# Reading the interface of a minibinder against a bacterial DUF1499 protein

The target is a bacterial DUF1499 domain-containing protein, or one domain of it: MPRTLKPCPSSPNCVSSLAEEDSQHRVPPLSWTGDLVQAKGRLRQAVLAAGYATFVVEEDTYWRVEFRSRLFRFVDDVEFLFDPQARRIHIRSASRVGHSDLGVNRKRVEKIRLLFP

The starting design is a 69-residue helical minibinder: MSLMEQIMATDDPKEQEELLKEYYEEIKKLPIVKEELRKSEVYKNYEKVDSFSVDDLADIARFVLIKNQ

Here is the predicted structure of the unmutated complex.
Amino acid sequence: MPRTLKPCPSSPNCVSSLAEEDSQHRVPPLSWTGDLVQAKGRLRQAVLAAGYATFVVEEDTYWRVEFRSRLFRFVDDVEFLFDPQARRIHIRSASRVGHSDLGVNRKRVEKIRLLFP
Amino acid sequence: MSLMEQIMATDDPKEQEELLKEYYEEIKKLPIVKEELRKSEVYKNYEKVDSFSVDDLADIARFVLIKNQ
């Protein structure tokens, strides 16, 4: 079975590029130009620069990364799904606990986007 | 609307930062906040709000939200 990104739950502590008709959860996908291997290298550096990140799954078309907050070590999961045909990377960023994340997951996605030219 | 509701509603990063600072001043003496900050190896002096980044302030606010559930 090919990997996919699960839909966001109703809570606001999740964003996904696959949440097409749900503006509360929707973020744009990432895109790249040039070689996929080099694009993955740039994305890895962007992820590591965006916070305290640990790669827990790293497959050809799918990554899962755990981001831990500095003070209280909350874990947010960030998943990447690579679509080489469309030159798009779908992304989902979601908290494990709580209801509101105060926009942290959306802010993280935008930080990764900024760091991933 | 409460300070927390304002924090959740804003899309302006500078406004959110100021609201988070104001919120921290409101909640910093709560026993649950003091206890958890004391456990943090990164900070031993939680009275100094200017030593917290905006990400730290959001982290503290998220903690209070979780404890109030």
């Amino acid at each position: 079975m090919p990997r996919t990104l699960k839909p966001c739950p109703s809570s606001p502590n999740c964003v996904s590029s696959l949440a097409e008709e749900d503006s509360q959860h929707r973020v744009p996908p990432l895109s790249w130009t040039g070689d996929l291997v080099q694009a993955k290298g740039r994305l890895r550096q962007a992820v590591l620069a965006a916070g305290y990140a640990t790669f827990v799954v790293e497959e050809d078309t799918y990554w899962r990364v755990e981001f831990r907050s500095r003070l209280f070590r909350f874990v947010d999961d960030v998943e990447f799904l690579f679509d080489p045909q469309a030159r798009r990377i779908h992304i989902r960023s979601a908290s494990r606990v709580g209801h509101s994340d105060l926009g942290v997951n959306r802010k993280r996605v935008e930080k990764i986007r900024l760091l991933f030219p | 609307m409460s300070l927390m509701e304002q924090i959740m509603a804003t899309d302006d990063p500078k406004e959110q930062e100021e609201l988070l600072k104001e919120y921290y001043e409101e909640i910093k003496k709560l026993p649950i906040v003091k206890e958890e900050l004391r456990k943090s190896e990164v900070y031993k002096n939680y009275e100094k709000v200017d030593s917290f980044s905006v990400d730290d302030l959001a982290d503290i606010a998220r903690f209070v939200l979780i404890k109030n559930q």

One side of the target site runs from Ser69 to Phe74, with Arg70 beside the hydrophobic Leu71, Phe72 and Phe74. The other includes a loop bearing Val97, Gly98, Ser100, Asp101 and Leu102, then a helix with Val104 and Lys107. Below, residues numbered 69 or higher are the target's, and lower numbers are the binder's.

Every structure and outcome here is a computed view of the interface, not a laboratory measurement. Each mutant is made from, and compared with, the best design so far, called the template.

## The helices facing the site

E22Q removes the charge of binder Glu22, a helix 2 residue with no steady target contact. The predicted verdict is inconsequential. Gln22 finds no partner either, which probably explains why. The starting design remains the template.

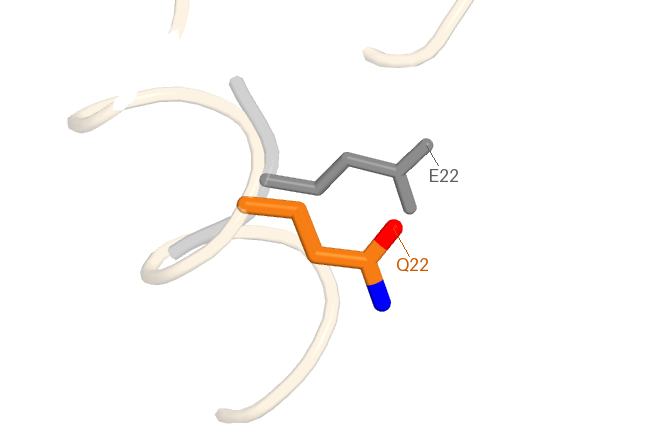
E22Q, with the old side chain gray and the new one orange; target residues, blue in other close-ups, are too distant to appear. The close-ups each come from a single predicted structure, whose polar contacts are dashed; the description keeps to bonds found in a majority of the models.

D55Y+D59V replaces two aspartates on helix 4. Asp55 forms a salt bridge with target Lys107, while Asp59 hydrogen-bonds to Ser69 and the backbone of Leu71 and Phe72, and lies against Phe72 and Phe74. With both swaps installed, the binder is expected to be inferior. Tyr55 reaches Val104 and hydrogen-bonds to Arg108, but Val59 only touches Phe72. Valine's side chain cannot hydrogen-bond, a plausible cost, though the two swaps are not separated.

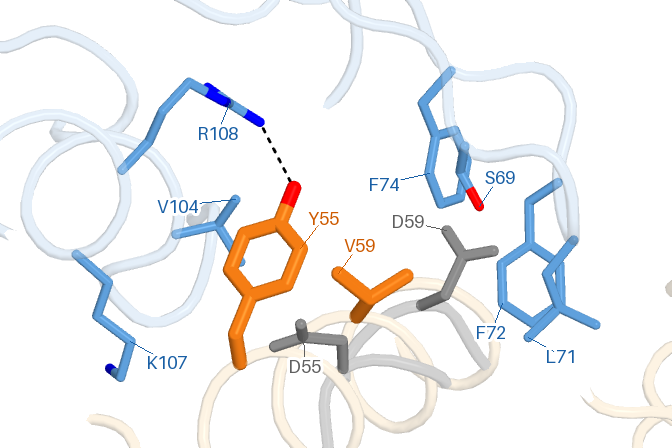
D55Y+D59V among target Ser69, Leu71, Phe72, Phe74, Val104, Lys107 and Arg108.

I7M changes a helix 1 isoleucine that rests on target Leu102. After the swap, the binder is predicted to bind as before, and the template stays. Met7 has no steady contact and the Asp55 salt bridge disappears, so neither interaction seems essential.

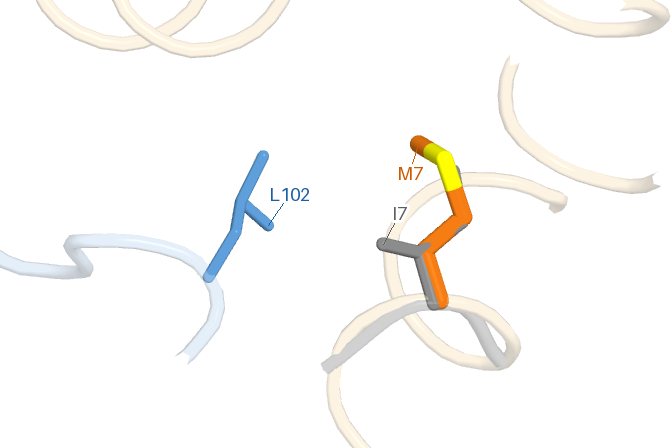
I7M beside target Leu102.

## Around target Arg70 and Leu71

D56L replaces binder Asp56, which pairs with target Arg70 and touches Leu71. When it is modeled, the complex is about as stable as before. Leu56 keeps the Leu71 contact without the salt bridge, suggesting that the charge is dispensable or that hydrophobic contact compensates. The swap is not kept.

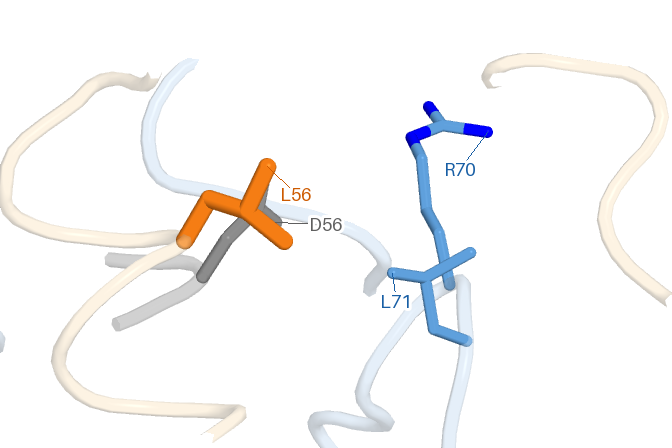
D56L with target Arg70 and Leu71.

V42I+L57F enlarges binder Val42, a loop residue against target Arg70, and Leu57, which has no steady contact from its place on helix 4. The binder bearing both is predicted to perform like the template, which stays. Ile42 now reaches Leu71 as well, while Phe57 remains uninvolved. The added contact apparently contributes little.

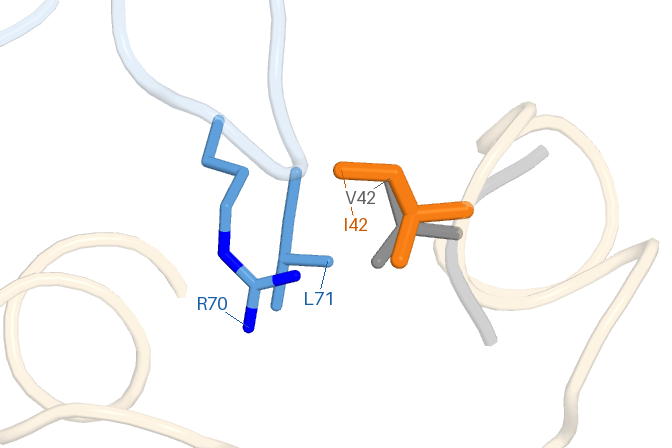
V42I with target Arg70 and Leu71.

## Between target Leu102 and Phe72

I7Q+R62L alters binder Ile7, on target Leu102, and Arg62 of helix 4, which forms a salt bridge with Asp76, hydrogen-bonds to Ser95 and lies along Asp101 and Leu102. The computed verdict is strongly detrimental. The binder cannot be placed reliably, so there are no new contacts to read. Polar glutamine might disturb hydrophobic packing, or leucine might fit poorly at position 62, but the blame cannot be divided.

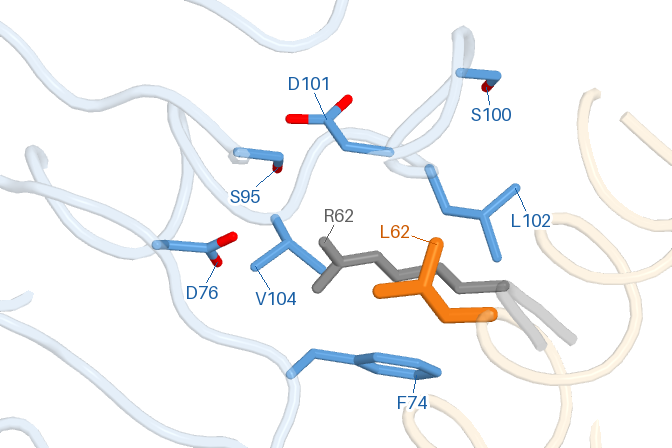
R62L with nearby target residues, including Asp76, Ser95, Asp101 and Leu102.

L20E+E36D changes binder Leu20 on helix 2, which grazes target Leu102, and Glu36 on helix 3, which leans on Phe72. With these installed, the mutant is predicted to be an inferior binder. Glu20 has no steady contact, Asp36 scarcely reaches Phe72, and binder Ile7 and Gln16 lose hold of Leu102. A charge replacing leucine may unsettle the helices, although either swap could be responsible.

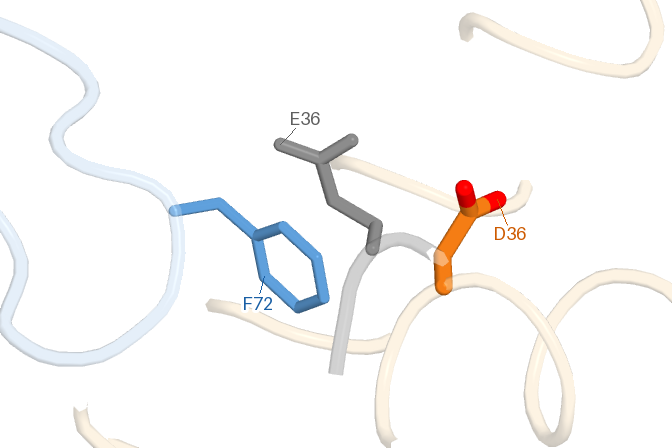
E36D beside target Phe72.

M8A trims a helix 1 methionine that touches target Ser100. Afterward, predicted binding is much the same, and the template is unchanged. Ala8 makes no steady contact, so touching Ser100 appears optional.

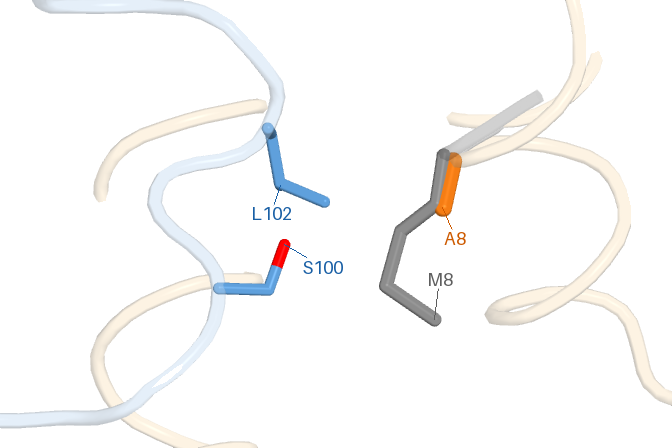
M8A with target Ser100 and Leu102.

Y43D+F63Y replaces two binder aromatics. Loop residue Tyr43 hydrogen-bonds to target Arg70 and covers Arg70 and Leu71, while Phe63 on helix 4 meets Phe72 and Phe74. When the pair is modeled, stability is essentially unaffected, and the template stays. Asp43 has no steady partner and Tyr63 retains only Phe72. The contacts do not explain why these losses are tolerated.

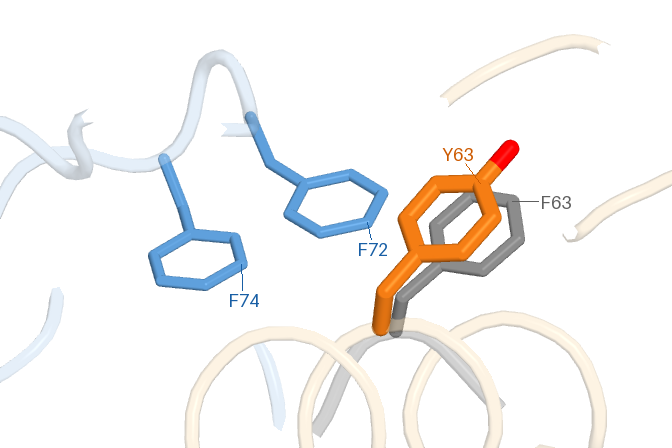
F63Y with target Phe72 and Phe74.

I7M+D59E combines the earlier swap at Ile7, on target Leu102, with a longer acid at Asp59, which hydrogen-bonds to Ser69 and the Leu71 and Phe72 backbone. The binder bearing both is predicted to outperform the template and takes its place. Met7 again lacks steady contact. Glu59 keeps the hydrogen bonds, adds one to the Arg70 backbone, and nestles against Ser69, Leu71, Phe72 and Phe74. Since I7M alone changes little, D59E probably supplies the gain. Backbone NH groups are good partners for a carboxylate, and an extra methylene seems to bring more of this loop within reach.

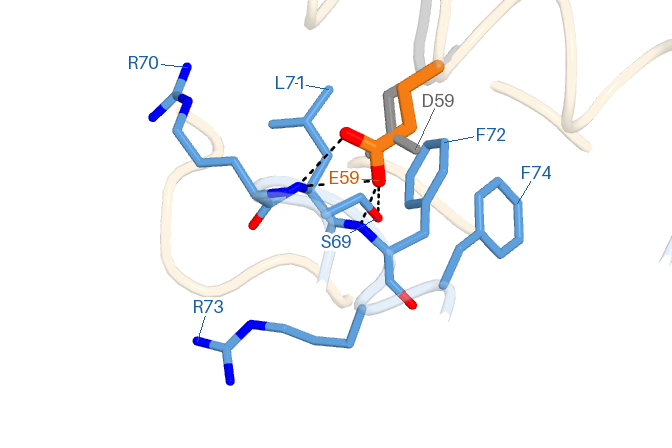
D59E with the target stretch from Ser69 to Phe74.

E36Y+A61M adds bulk at binder Glu36, against target Phe72, and at Ala61 of helix 4, which just brushes Leu102. The predicted verdict is severely detrimental. Tyr36 still meets Phe72, and Met61 and Met7 both contact Leu102, but binder Ser40 loses a hydrogen bond to the Leu71 backbone. Crowding by either larger side chain could be the cause.

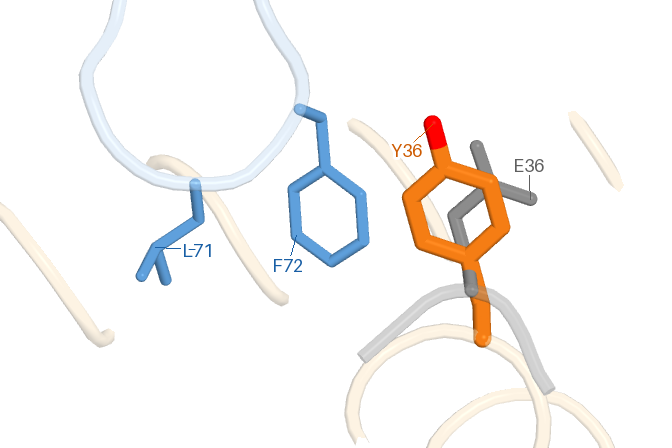
E36Y with target Leu71 and Phe72.

M8V revisits binder Met8, which in this template only skims target Ser100 and Leu102. With valine installed, the binder is expected to be equivalent, and the swap is not kept. Val8 makes the same marginal contacts, again suggesting a permissive position.

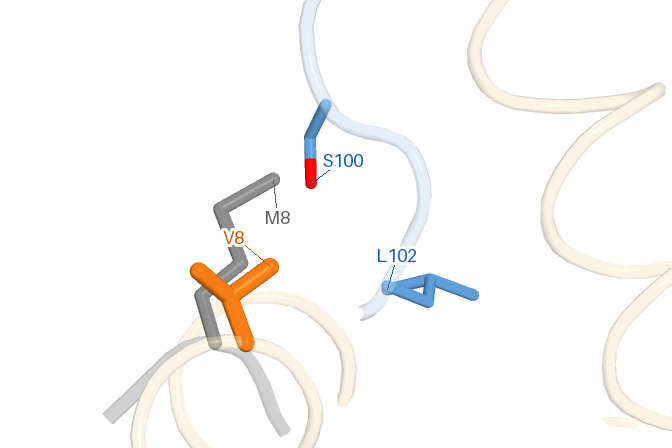
M8V with target Ser100 and Leu102.

Q16M+E36G changes binder Gln16 on helix 2, now only grazing target Leu102, and Glu36, still on Phe72. After these swaps, the binder is predicted to bind more tightly and becomes the template. Met16 and Gly36 touch those respective partners only lightly, so the contacts offer no clear explanation. Methionine may suit the hydrophobic Leu102, or glycine may make room near Phe72, but neither is tested alone.

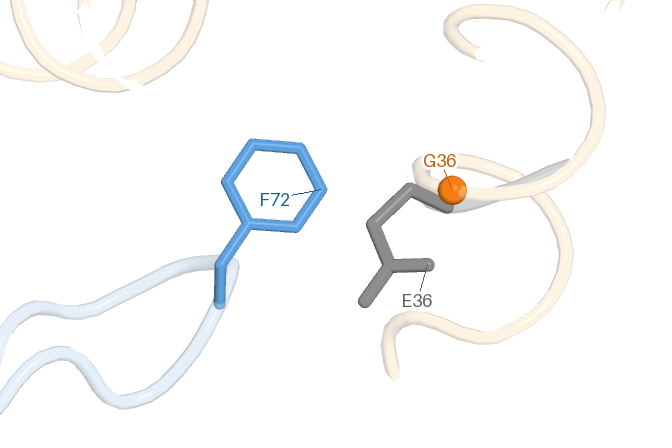
E36G beside target Phe72.

## Helix 4 and the preceding loop

R62I replaces binder Arg62, which bonds with target Asp76 and Ser95 and here touches Phe74, Asp101, Leu102 and Val104. In the model, the complex is stabilized, and this mutant becomes the template. Ile62 keeps only Asp101 and Leu102, while binder Ile66 gains contact with Gly98. A compact hydrophobic group may cover Leu102 without the cost of immobilizing and desolvating arginine. The chemically similar R62L fares badly, but it comes with I7Q and in an earlier template, so context or side-chain shape could account for the difference.

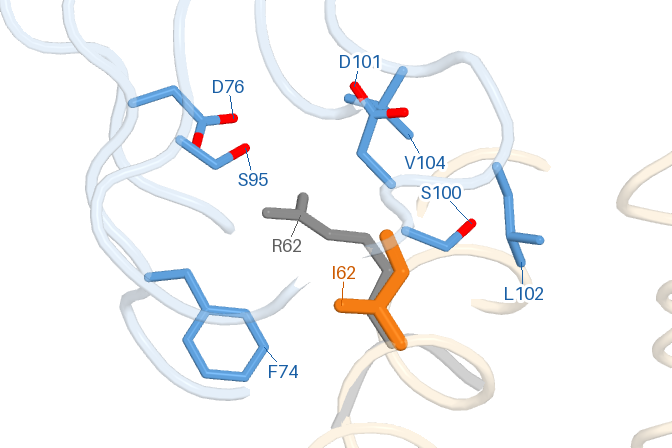
R62I with nearby target residues, including Phe74, Asp76, Ser95, Asp101 and Leu102.

E41D+I60M shortens binder Glu41, a loop residue without steady contact, and replaces Ile60, which sits against target Leu71 and Phe72. The binder bearing them is predicted to underperform the template by a wide margin. Asp41 remains uninvolved, and Met60 keeps Leu71 but loses Phe72. Losing a branched side chain that spans both is the likelier cause, though an effect of Asp41 on the loop is not excluded.

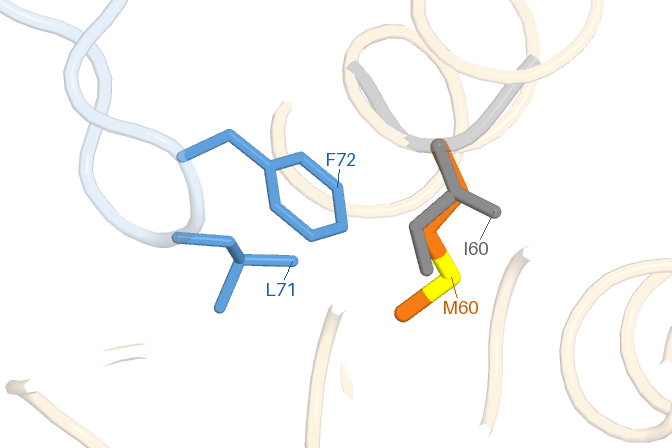
I60M with target Leu71 and Phe72.

F52M replaces a binder loop phenylalanine resting on target Leu71. The computed verdict is strongly detrimental. Met52 still touches Leu71, so the contacts alone do not explain the drop. The rigid ring may fill this space or brace the loop in a way flexible methionine cannot.

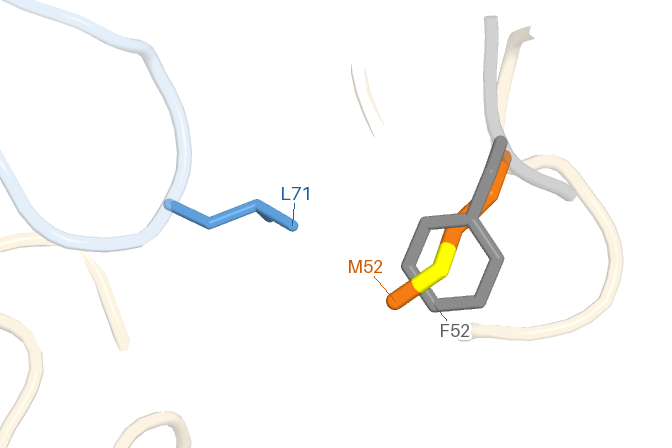
F52M beside target Leu71.

## The whole interface

The best design carries I7M+Q16M+E36G+D59E+R62I. It is predicted to be far better than the start, and its interface is modeled with confidence.

Its sequence is: MSLMEQMMATDDPKEMEELLKEYYEEIKKLPIVKEGLRKSEVYKNYEKVDSFSVDDLAEIAIFVLIKNQ

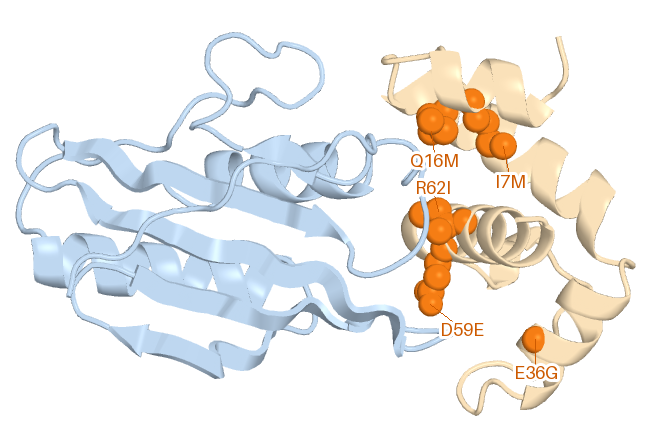
The final complex, with the target pale blue, the binder pale orange and side chains that differ from the start as orange spheres.

The predictions favor an interface carried by binder helix 4. Glutamate at 59 engages target Ser69 and the backbone from Arg70 to Phe72, and isoleucine is preferred to arginine at 62, over Asp101 and Leu102. Around them, Ile60 spans Leu71 and Phe72, an aromatic at 63 meets Phe72, and Ile66, never varied, covers Phe74, Val97 and Gly98. In the loop, phenylalanine at 52 is strongly preferred to methionine against Leu71. Met16 and Gly36 are favored as a pair, with Met16 resting on Leu102 in the final model.

Binder positions 8 and 22 and the salt bridges from 55 and 56 look negotiable. The predictions disfavor losing the ring at 52. Less certainly, because the swaps come in pairs, they also argue against removing the carboxylate at 59, placing methionine at 60, adding bulk at 36 and 61, and putting polar or charged side chains at 7 and 20.